Interviewer: The target is a DUF5701 family protein from the Terrabacteria group: MAPYRPIEQVVLPRPDAYLLLDVDRGEEFRGVRPEEALPTVLGRGRSPLTIEEGVAVVTHTPELLEKNRCFMLSGSRRGDRRVPAMWISERAPKLGWCWDGNPHDWLGVASAGSRRG

The starting design is a 69-residue minibinder: NSYVRIGGHYYDLEKIKGALVAKMPFDFDLPPEDEENSEESKKFQKKFRKYLEELKKKIAELMKKYGLQ

Where do they meet?

Designer: The binder's third strand pairs with the target's Tyr18–Leu20 strand. Its long loop reaches the target's Leu95–Trp97, and its helix lies against the target's Glu52–His60 helix. All structures and outcomes here are model predictions, plausible but untested. The residues being changed are always the binder's, and the partners they touch are the target's.

Interviewer: Take Leu13→Ile/Pro25→Ile/Phe48→Met/Tyr66→Thr. Helix residue Phe48 rests against Val55, Lys94 and Leu95; the others only graze the target. Would this mutant be better?

Designer: Probably not; it looks worse. Met48 keeps only Leu95, so a flexible chain may fill this patch less well than a ring.

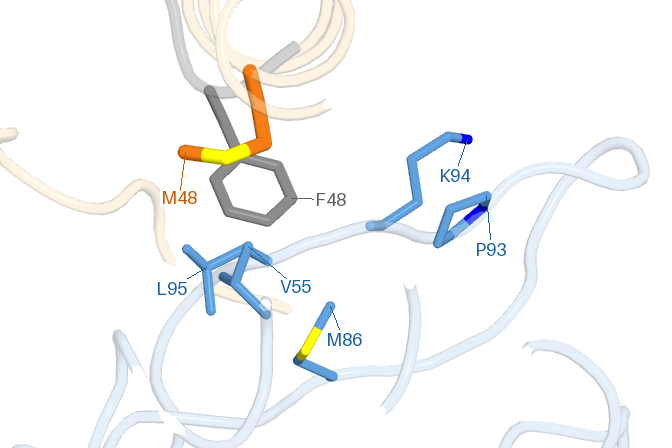
Phe48→Met near the target's Val55, Lys94 and Leu95, with the old side chain gray, the new one orange and target residues blue. In every panel, a dashed line is a polar contact in that particular model; the text follows the consensus of the predictions, so the two can differ.

Interviewer: In the loop, Lys23→Gln/Met24→Ala. Lys23 touches Leu12, Asp16 and Tyr18 and hydrogen-bonds to the Pro13–Pro15 backbone; Met24 brushes Glu52. Is this likely to hurt?

Designer: No, it should help, and it becomes the working design. Gln23 gives up Leu12–Pro15 but hydrogen-bonds to Tyr18 and touches Asp16 and Glu52. A shorter, neutral chain may fit better, though Ala24 could contribute.

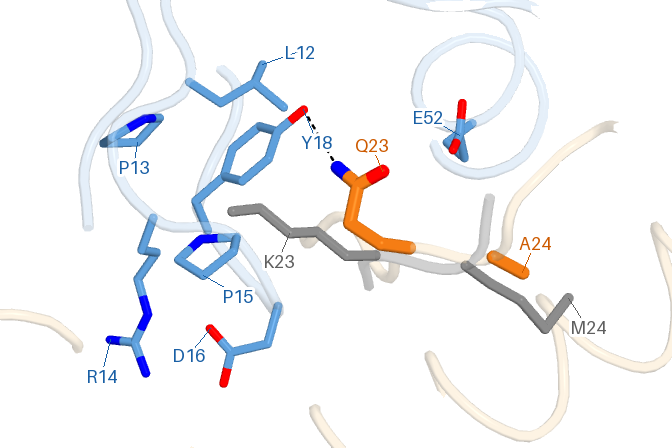
Lys23→Gln/Met24→Ala near the target's Pro15, Asp16, Tyr18 and Glu52.

Interviewer: Gly18→Ala/Pro32→Asp. Gly18, in the pairing strand, skims Leu20, Leu21 and His60; Pro32 skims Trp97. Stronger or weaker than the working design?

Designer: Much weaker, by prediction. Ala18 meets Leu21, and Asp32 forms a salt bridge with Arg78. Those gains don't explain the decline; perhaps the strand needs glycine's flexibility.

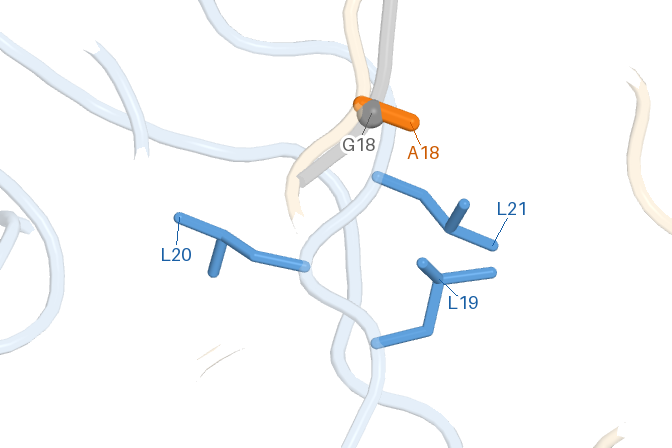
Gly18→Ala beside the target's Leu19, Leu20 and Leu21.

Interviewer: Leu13→Asp/Val21→Lys/Pro25→Tyr/Ile59→Ser. Val21 pairs with Tyr18 and sits against Glu52, Glu53 and Ala56. Ile59 touches Ala56, Thr59 and His60; the other two are peripheral. Good or bad for binding?

Designer: Very bad, the model suggests. The binder shifts, Lys21 loses its contacts, and Ser59 is left with a hydrogen bond to His60. Despite the nearby glutamates, this enclosed spot probably suits a compact hydrophobe.

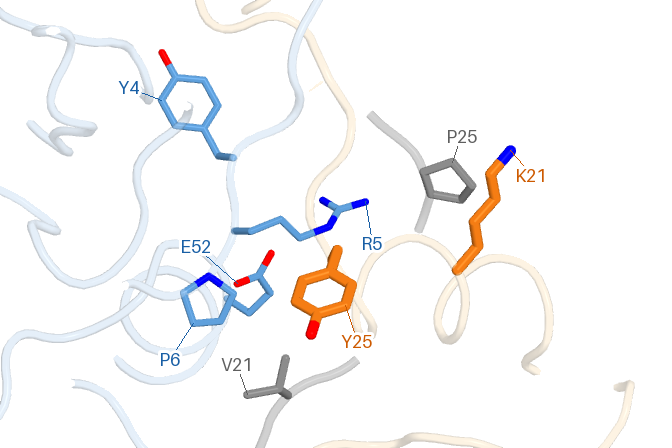
Val21→Lys/Pro25→Tyr near the target's Tyr4, Arg5 and Glu52, with the old binder laid onto the new pose.

Interviewer: Val4→Phe/Tyr11→Trp/Leu13→Trp/Phe26→Asn. Val4 and Tyr11 cover Leu19, Leu13 lies near His60, and loop residue Phe26 contacts Tyr4, Ile51 and Leu95. Does binding improve?

Designer: No, it is predicted to decline. The bigger rings at 4 and 11 reach nothing new, though Trp13 meets His60. Asn26 trades hydrophobic contacts for a hydrogen bond to Glu52, plausibly a poor exchange.

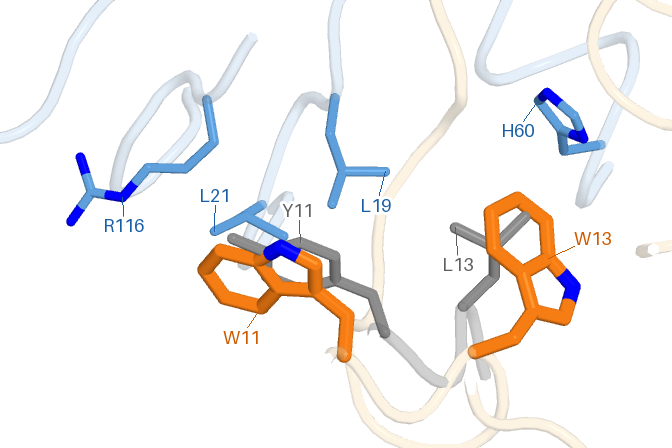
Tyr11→Trp/Leu13→Trp near the target's Leu19, Leu21, His60 and Arg116.

Interviewer: Pro31→Lys/Leu52→His. Pro31 lies against Trp97 and bonds to it through the backbone; helix residue Leu52 touches Pro93. Is binding enhanced?

Designer: No, likely diminished. Lys31 has a backbone bond to Trp97 but no longer nestles against it. His52 leaves Pro93 for Val55 and a hydrogen bond to Thr59. Both changes put polar groups where nonpolar ones may fit better.

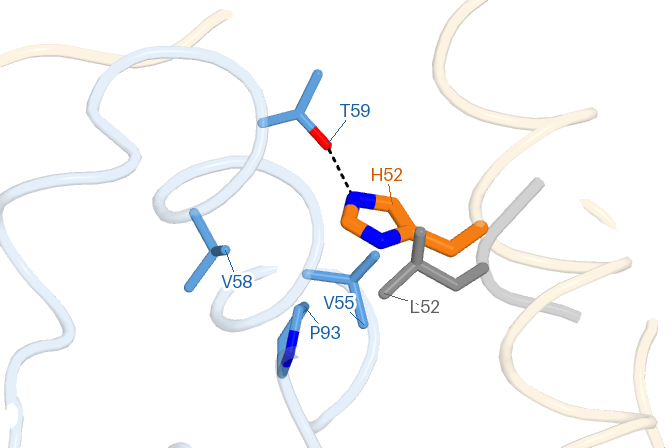
Leu52→His near the target's Val55, Val58, Thr59 and Pro93.

Interviewer: Ala19→Gln/Leu20→Ile/Leu30→Tyr/Phe44→Tyr. Ala19 pairs with the target's Leu20 and faces Ala56, Val57 and His60. The binder's Leu20 bonds to His60 through its backbone. Leu30 touches Tyr4, Leu95 and Trp97, and Phe44 touches Leu95. Would this be better?

Designer: Probably not; it looks far worse. The binder moves, Ile20 takes over Ala19's pairing, and Tyr30 leaves Leu95 and Trp97. Glutamine may be too large for position 19, pushing the strand out of register.

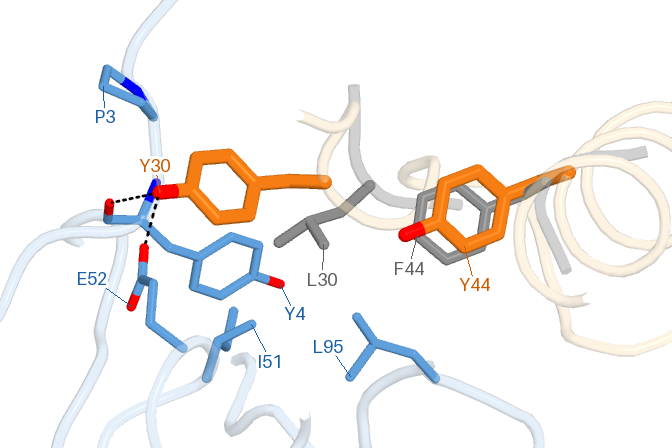
Leu30→Tyr/Phe44→Tyr near the target's Tyr4, Ile51, Glu52 and Leu95, with the old binder laid onto the new pose.

Interviewer: Ala19→Tyr/Val21→Ile/Phe48→Trp/Leu62→Phe. Ala19 and Val21 both touch Ala56, Phe48 covers Val55, Lys94 and Leu95, and Leu62 meets Ala17. Is this likely to hurt?

Designer: Yes, probably a great deal. Tyr19 reaches Thr61, Trp48 adds Met86 and Phe62 adds Asp16, but both strand residues lose Ala56. The extra bulk may keep the strand from seating closely.

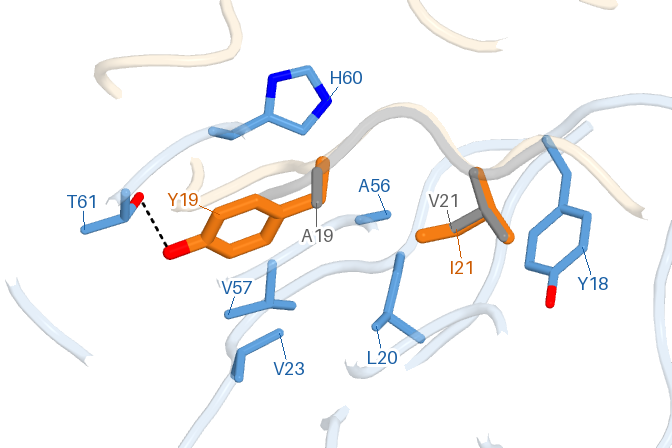
Ala19→Tyr/Val21→Ile near the target's Tyr18, Leu20, Ala56, His60 and Thr61.

Interviewer: Val21→Phe/Phe28→Ile. Val21 sits between Tyr18 and the target helix; Phe28 only brushes Met1, Tyr4 and Arg78. Stronger or weaker?

Designer: Predicted to be far weaker, and the model cannot place the binder reliably. A ring probably overfills valine's space, although the loop change might also matter.

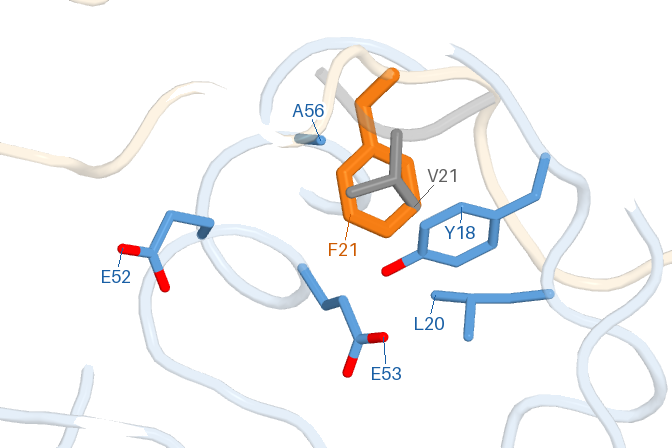
Val21→Phe near the target's Tyr18, Leu20, Glu53 and Ala56.

Interviewer: Lys17→Asp/Phe48→Tyr. Lys17 lies against Asp22 and makes backbone bonds to it and Val23. Phe48 still covers Val55, Lys94 and Leu95. Good or bad?

Designer: Very bad in the prediction. Asp17 keeps the backbone bonds but puts negative charge near Asp22, and Tyr48 loses Val55. Repulsion or an awkward hydroxyl could be responsible.

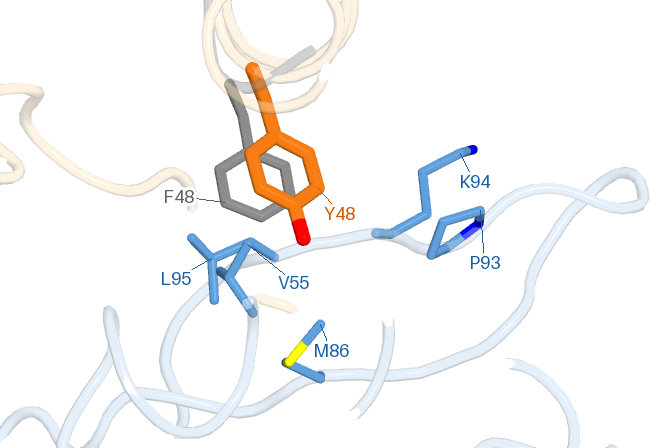
Phe48→Tyr near the target's Val55, Lys94 and Leu95.

Interviewer: Val4→His/Tyr11→Glu/Leu30→Glu/Leu62→Phe. Val4 touches Leu19, and Tyr11 touches Leu19, Leu21 and Arg116. Leu30 lies among Tyr4, Leu95 and Trp97, and Leu62 against Ala17. Does binding improve?

Designer: No, it is expected to fall sharply. His4 and Glu11 disengage, while Glu30 meets Arg82 and hydrogen-bonds to Trp97. Uncovering hydrophobic surface at both ends of the interface is the likely cost.

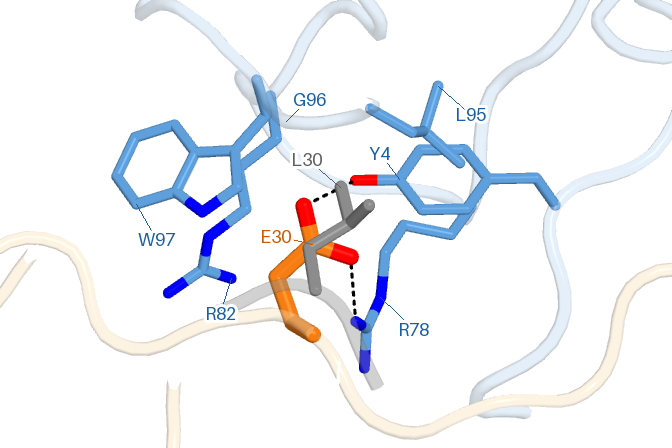
Leu30→Glu near the target's Tyr4, Arg82, Leu95 and Trp97.

Interviewer: Ile6→Val/Ile16→Asp/Pro32→Asp/Leu52→Phe. Ile6 touches Tyr18, Leu19 and Gly117. Ile16 touches Leu19 and Leu21, with a backbone bond to Asp22. Pro32 skims Trp97, and Leu52 meets Pro93. Is binding enhanced?

Designer: Yes, by prediction, and this becomes the working design. Phe52 spans Val55, Val58 and Pro93, perhaps filling that hydrophobic patch better. Val6 touches Leu19 and Arg116, the binder's Asp16 keeps only the backbone bond, and Asp32 settles against Trp97. No one change can take the credit, but Asp32's presence here casts suspicion on Gly18→Ala in the earlier pair.

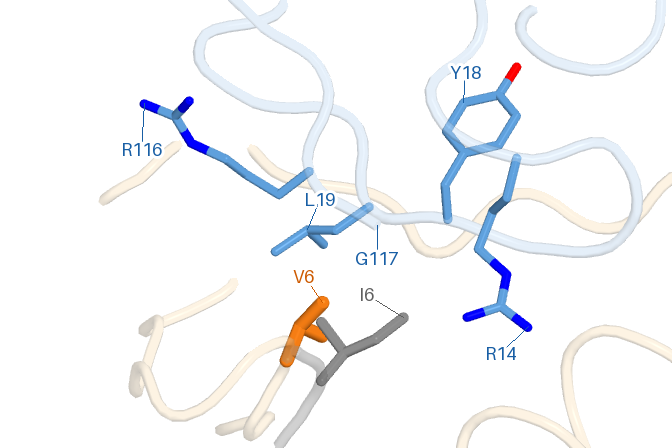
Ile6→Val near the target's Tyr18, Leu19, Arg116 and Gly117.

Interviewer: Asp16→Leu/Gly18→Leu/Glu36→Asn/Arg49→Met. The binder's Asp16 bonds to Asp22 through the backbone, and Glu36 hydrogen-bonds to Trp87 and Ser89. Gly18 skims Leu21, and Arg49 skims Ala92. Would this be better?

Designer: Probably not; it looks far worse. Leu18 meets Leu21 and Met49 meets Pro93, but the hydrogen bonds at 16 and 36 vanish. Again, position 18 may not accept a side chain.

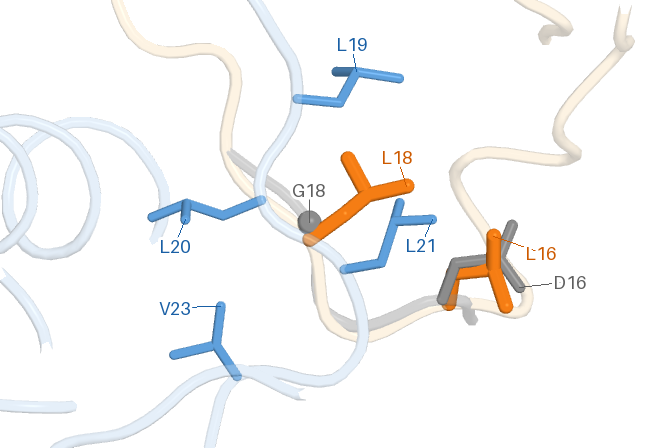
Gly18→Leu/Asp16→Leu near the target's Leu19, Leu21 and Val23.

Interviewer: Leu20→His/Gln23→His. The binder's Leu20 lies on Leu19 with a backbone bond to His60. Gln23 hydrogen-bonds to Tyr18 and touches the target's Asp16 and Glu52. Is this likely to hurt?

Designer: Yes, probably severely. His20 keeps its partners, but His23 loses Tyr18 and Glu52. That loss, or a polar ring beside Leu19, may matter, though the contacts shift little for so large a decline.

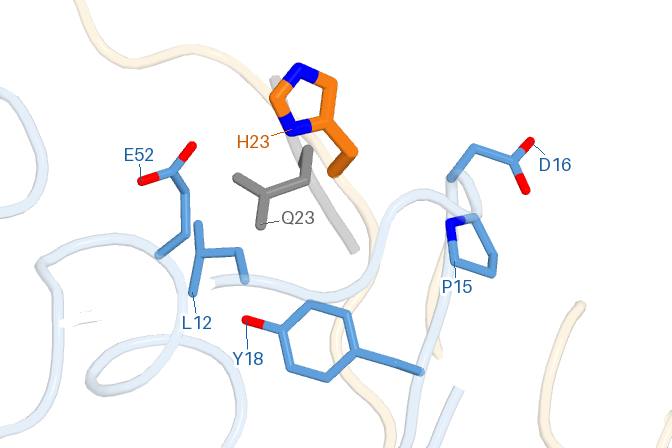
Gln23→His near the target's Asp16, Tyr18 and Glu52.

Interviewer: Phe26→Ile/Glu36→Gln/Arg49→His/Ile59→Val. Phe26 contacts Ile51 and Leu95, Glu36 bonds to Trp87 and Ser89, Arg49 skims Ala92, and Ile59 touches Ala56, Thr59 and His60. Stronger or weaker?

Designer: Likely weaker. Ile26 loses Leu95, Val59 loses Ala56, and Gln36 and His49 make no lasting contact. The smaller hydrophobes seem to fall short, and Glu36's charge may matter.

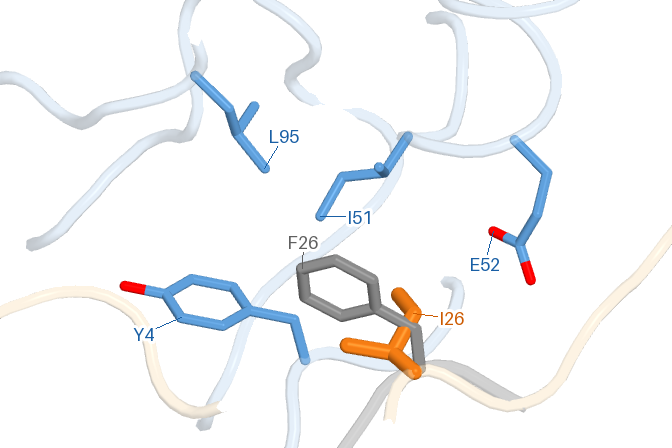
Phe26→Ile near the target's Ile51, Glu52 and Leu95.

Interviewer: Ala19→Ser/Leu20→Arg. These strand neighbours hold the target's Leu19, Leu20, Ala56, Val57 and His60. Good or bad?

Designer: Predicted to be very bad. The binder shifts and both residues disengage. Serine is small, so polarity at 19 or arginine's bulk and charge at 20 may be responsible.

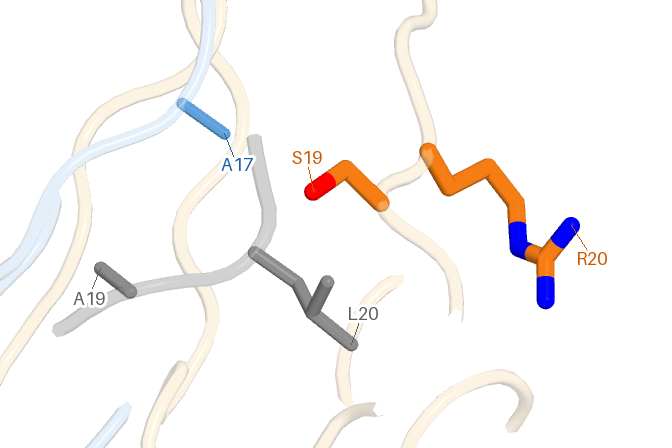
Ala19→Ser/Leu20→Arg with the target's Ala17, and the old binder laid onto the new pose.

Interviewer: Leu20→Met/Gln23→Gly/Asp27→Tyr/Leu62→Ile. The binder's Leu20 touches Leu19, Gln23 bonds to Tyr18, Asp27 forms a salt bridge with Arg5, and Leu62 meets Ala17. Does binding improve?

Designer: No, it probably declines. Met20 and Ile62 keep their partners, but Gly23 loses the Tyr18 bond and Tyr27 swaps the salt bridge for contact with Ala2. The loop is plausibly less well anchored.

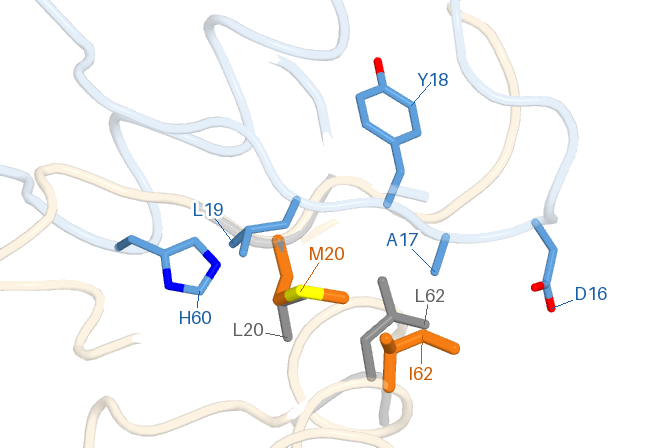
Leu20→Met/Leu62→Ile near the target's Ala17, Tyr18, Leu19 and His60.

Interviewer: Val21→Ala/Pro31→Tyr/Glu36→Arg/Phe48→His. Val21 sits between Tyr18 and Ala56, Pro31 meets Gly96 and Trp97, Glu36 bonds to Trp87 and Ser89, and Phe48 covers Val55, Lys94 and Leu95. Is binding enhanced?

Designer: No, it is predicted to be greatly diminished, with no dependable binding arrangement. Alanine may underfill valine's space, but several anchors change together, so the cause is uncertain.

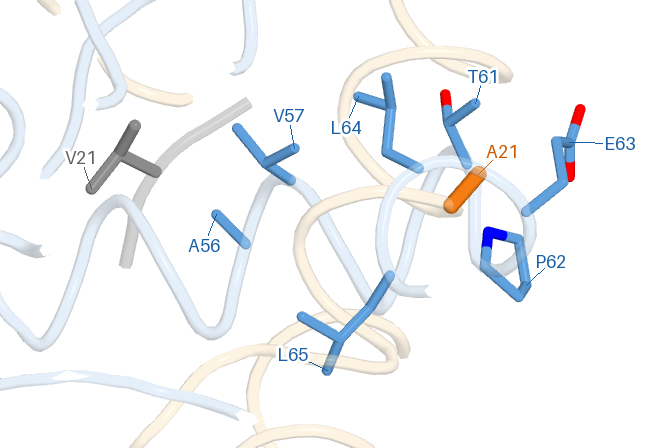
Val21→Ala near the target's Ala56, Val57 and Thr61, with the mutant laid onto the earlier design's pose.

Interviewer: Which design comes out best?

Designer: The one carrying Lys23→Gln/Met24→Ala and Ile6→Val/Ile16→Asp/Pro32→Asp/Leu52→Phe, predicted to be far better than the start: NSYVRVGGHYYDLEKDKGALVAQAPFDFDLPDEDEENSEESKKFQKKFRKYFEELKKKIAELMKKYGLQ

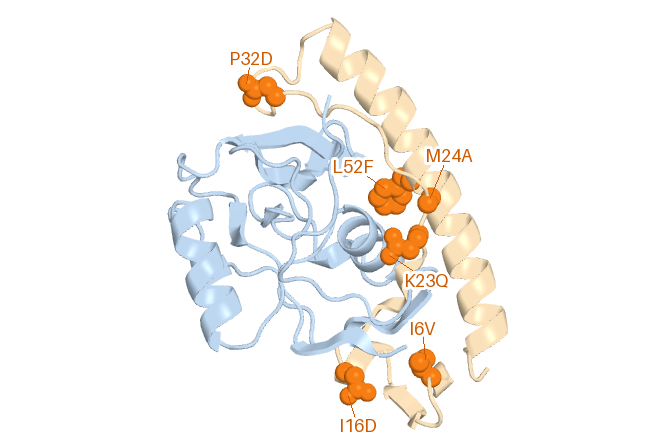
The final complex, with the target pale blue, the binder pale orange and side chains that differ from the start as orange spheres.

Interviewer: What does this target want from a binder?

Designer: The predictions favor a closely seated strand of Gly18, Ala19, Leu20 and Val21, paired with the target's Tyr18–Leu20, with Lys17 before it and Gln23 reaching Tyr18. They favor hydrophobic cover too: Val4, Val6 and Tyr11 over the target's Leu19, Phe26 and Leu30 by Leu95, Pro31 by Trp97, and Phe48, Phe52 and Ile59 along the target helix. Acidic residues suit the loop, where Asp27, Asp29 and Glu36 meet Arg5, Arg78 and Ser89 respectively.

Since changes always come in groups, these preferences are inferences. The predictions disfavor enlarging binder positions 18 and 19, replacing Val21 or Phe48, and trading hydrophobic cover for polar groups, even when new contacts appear.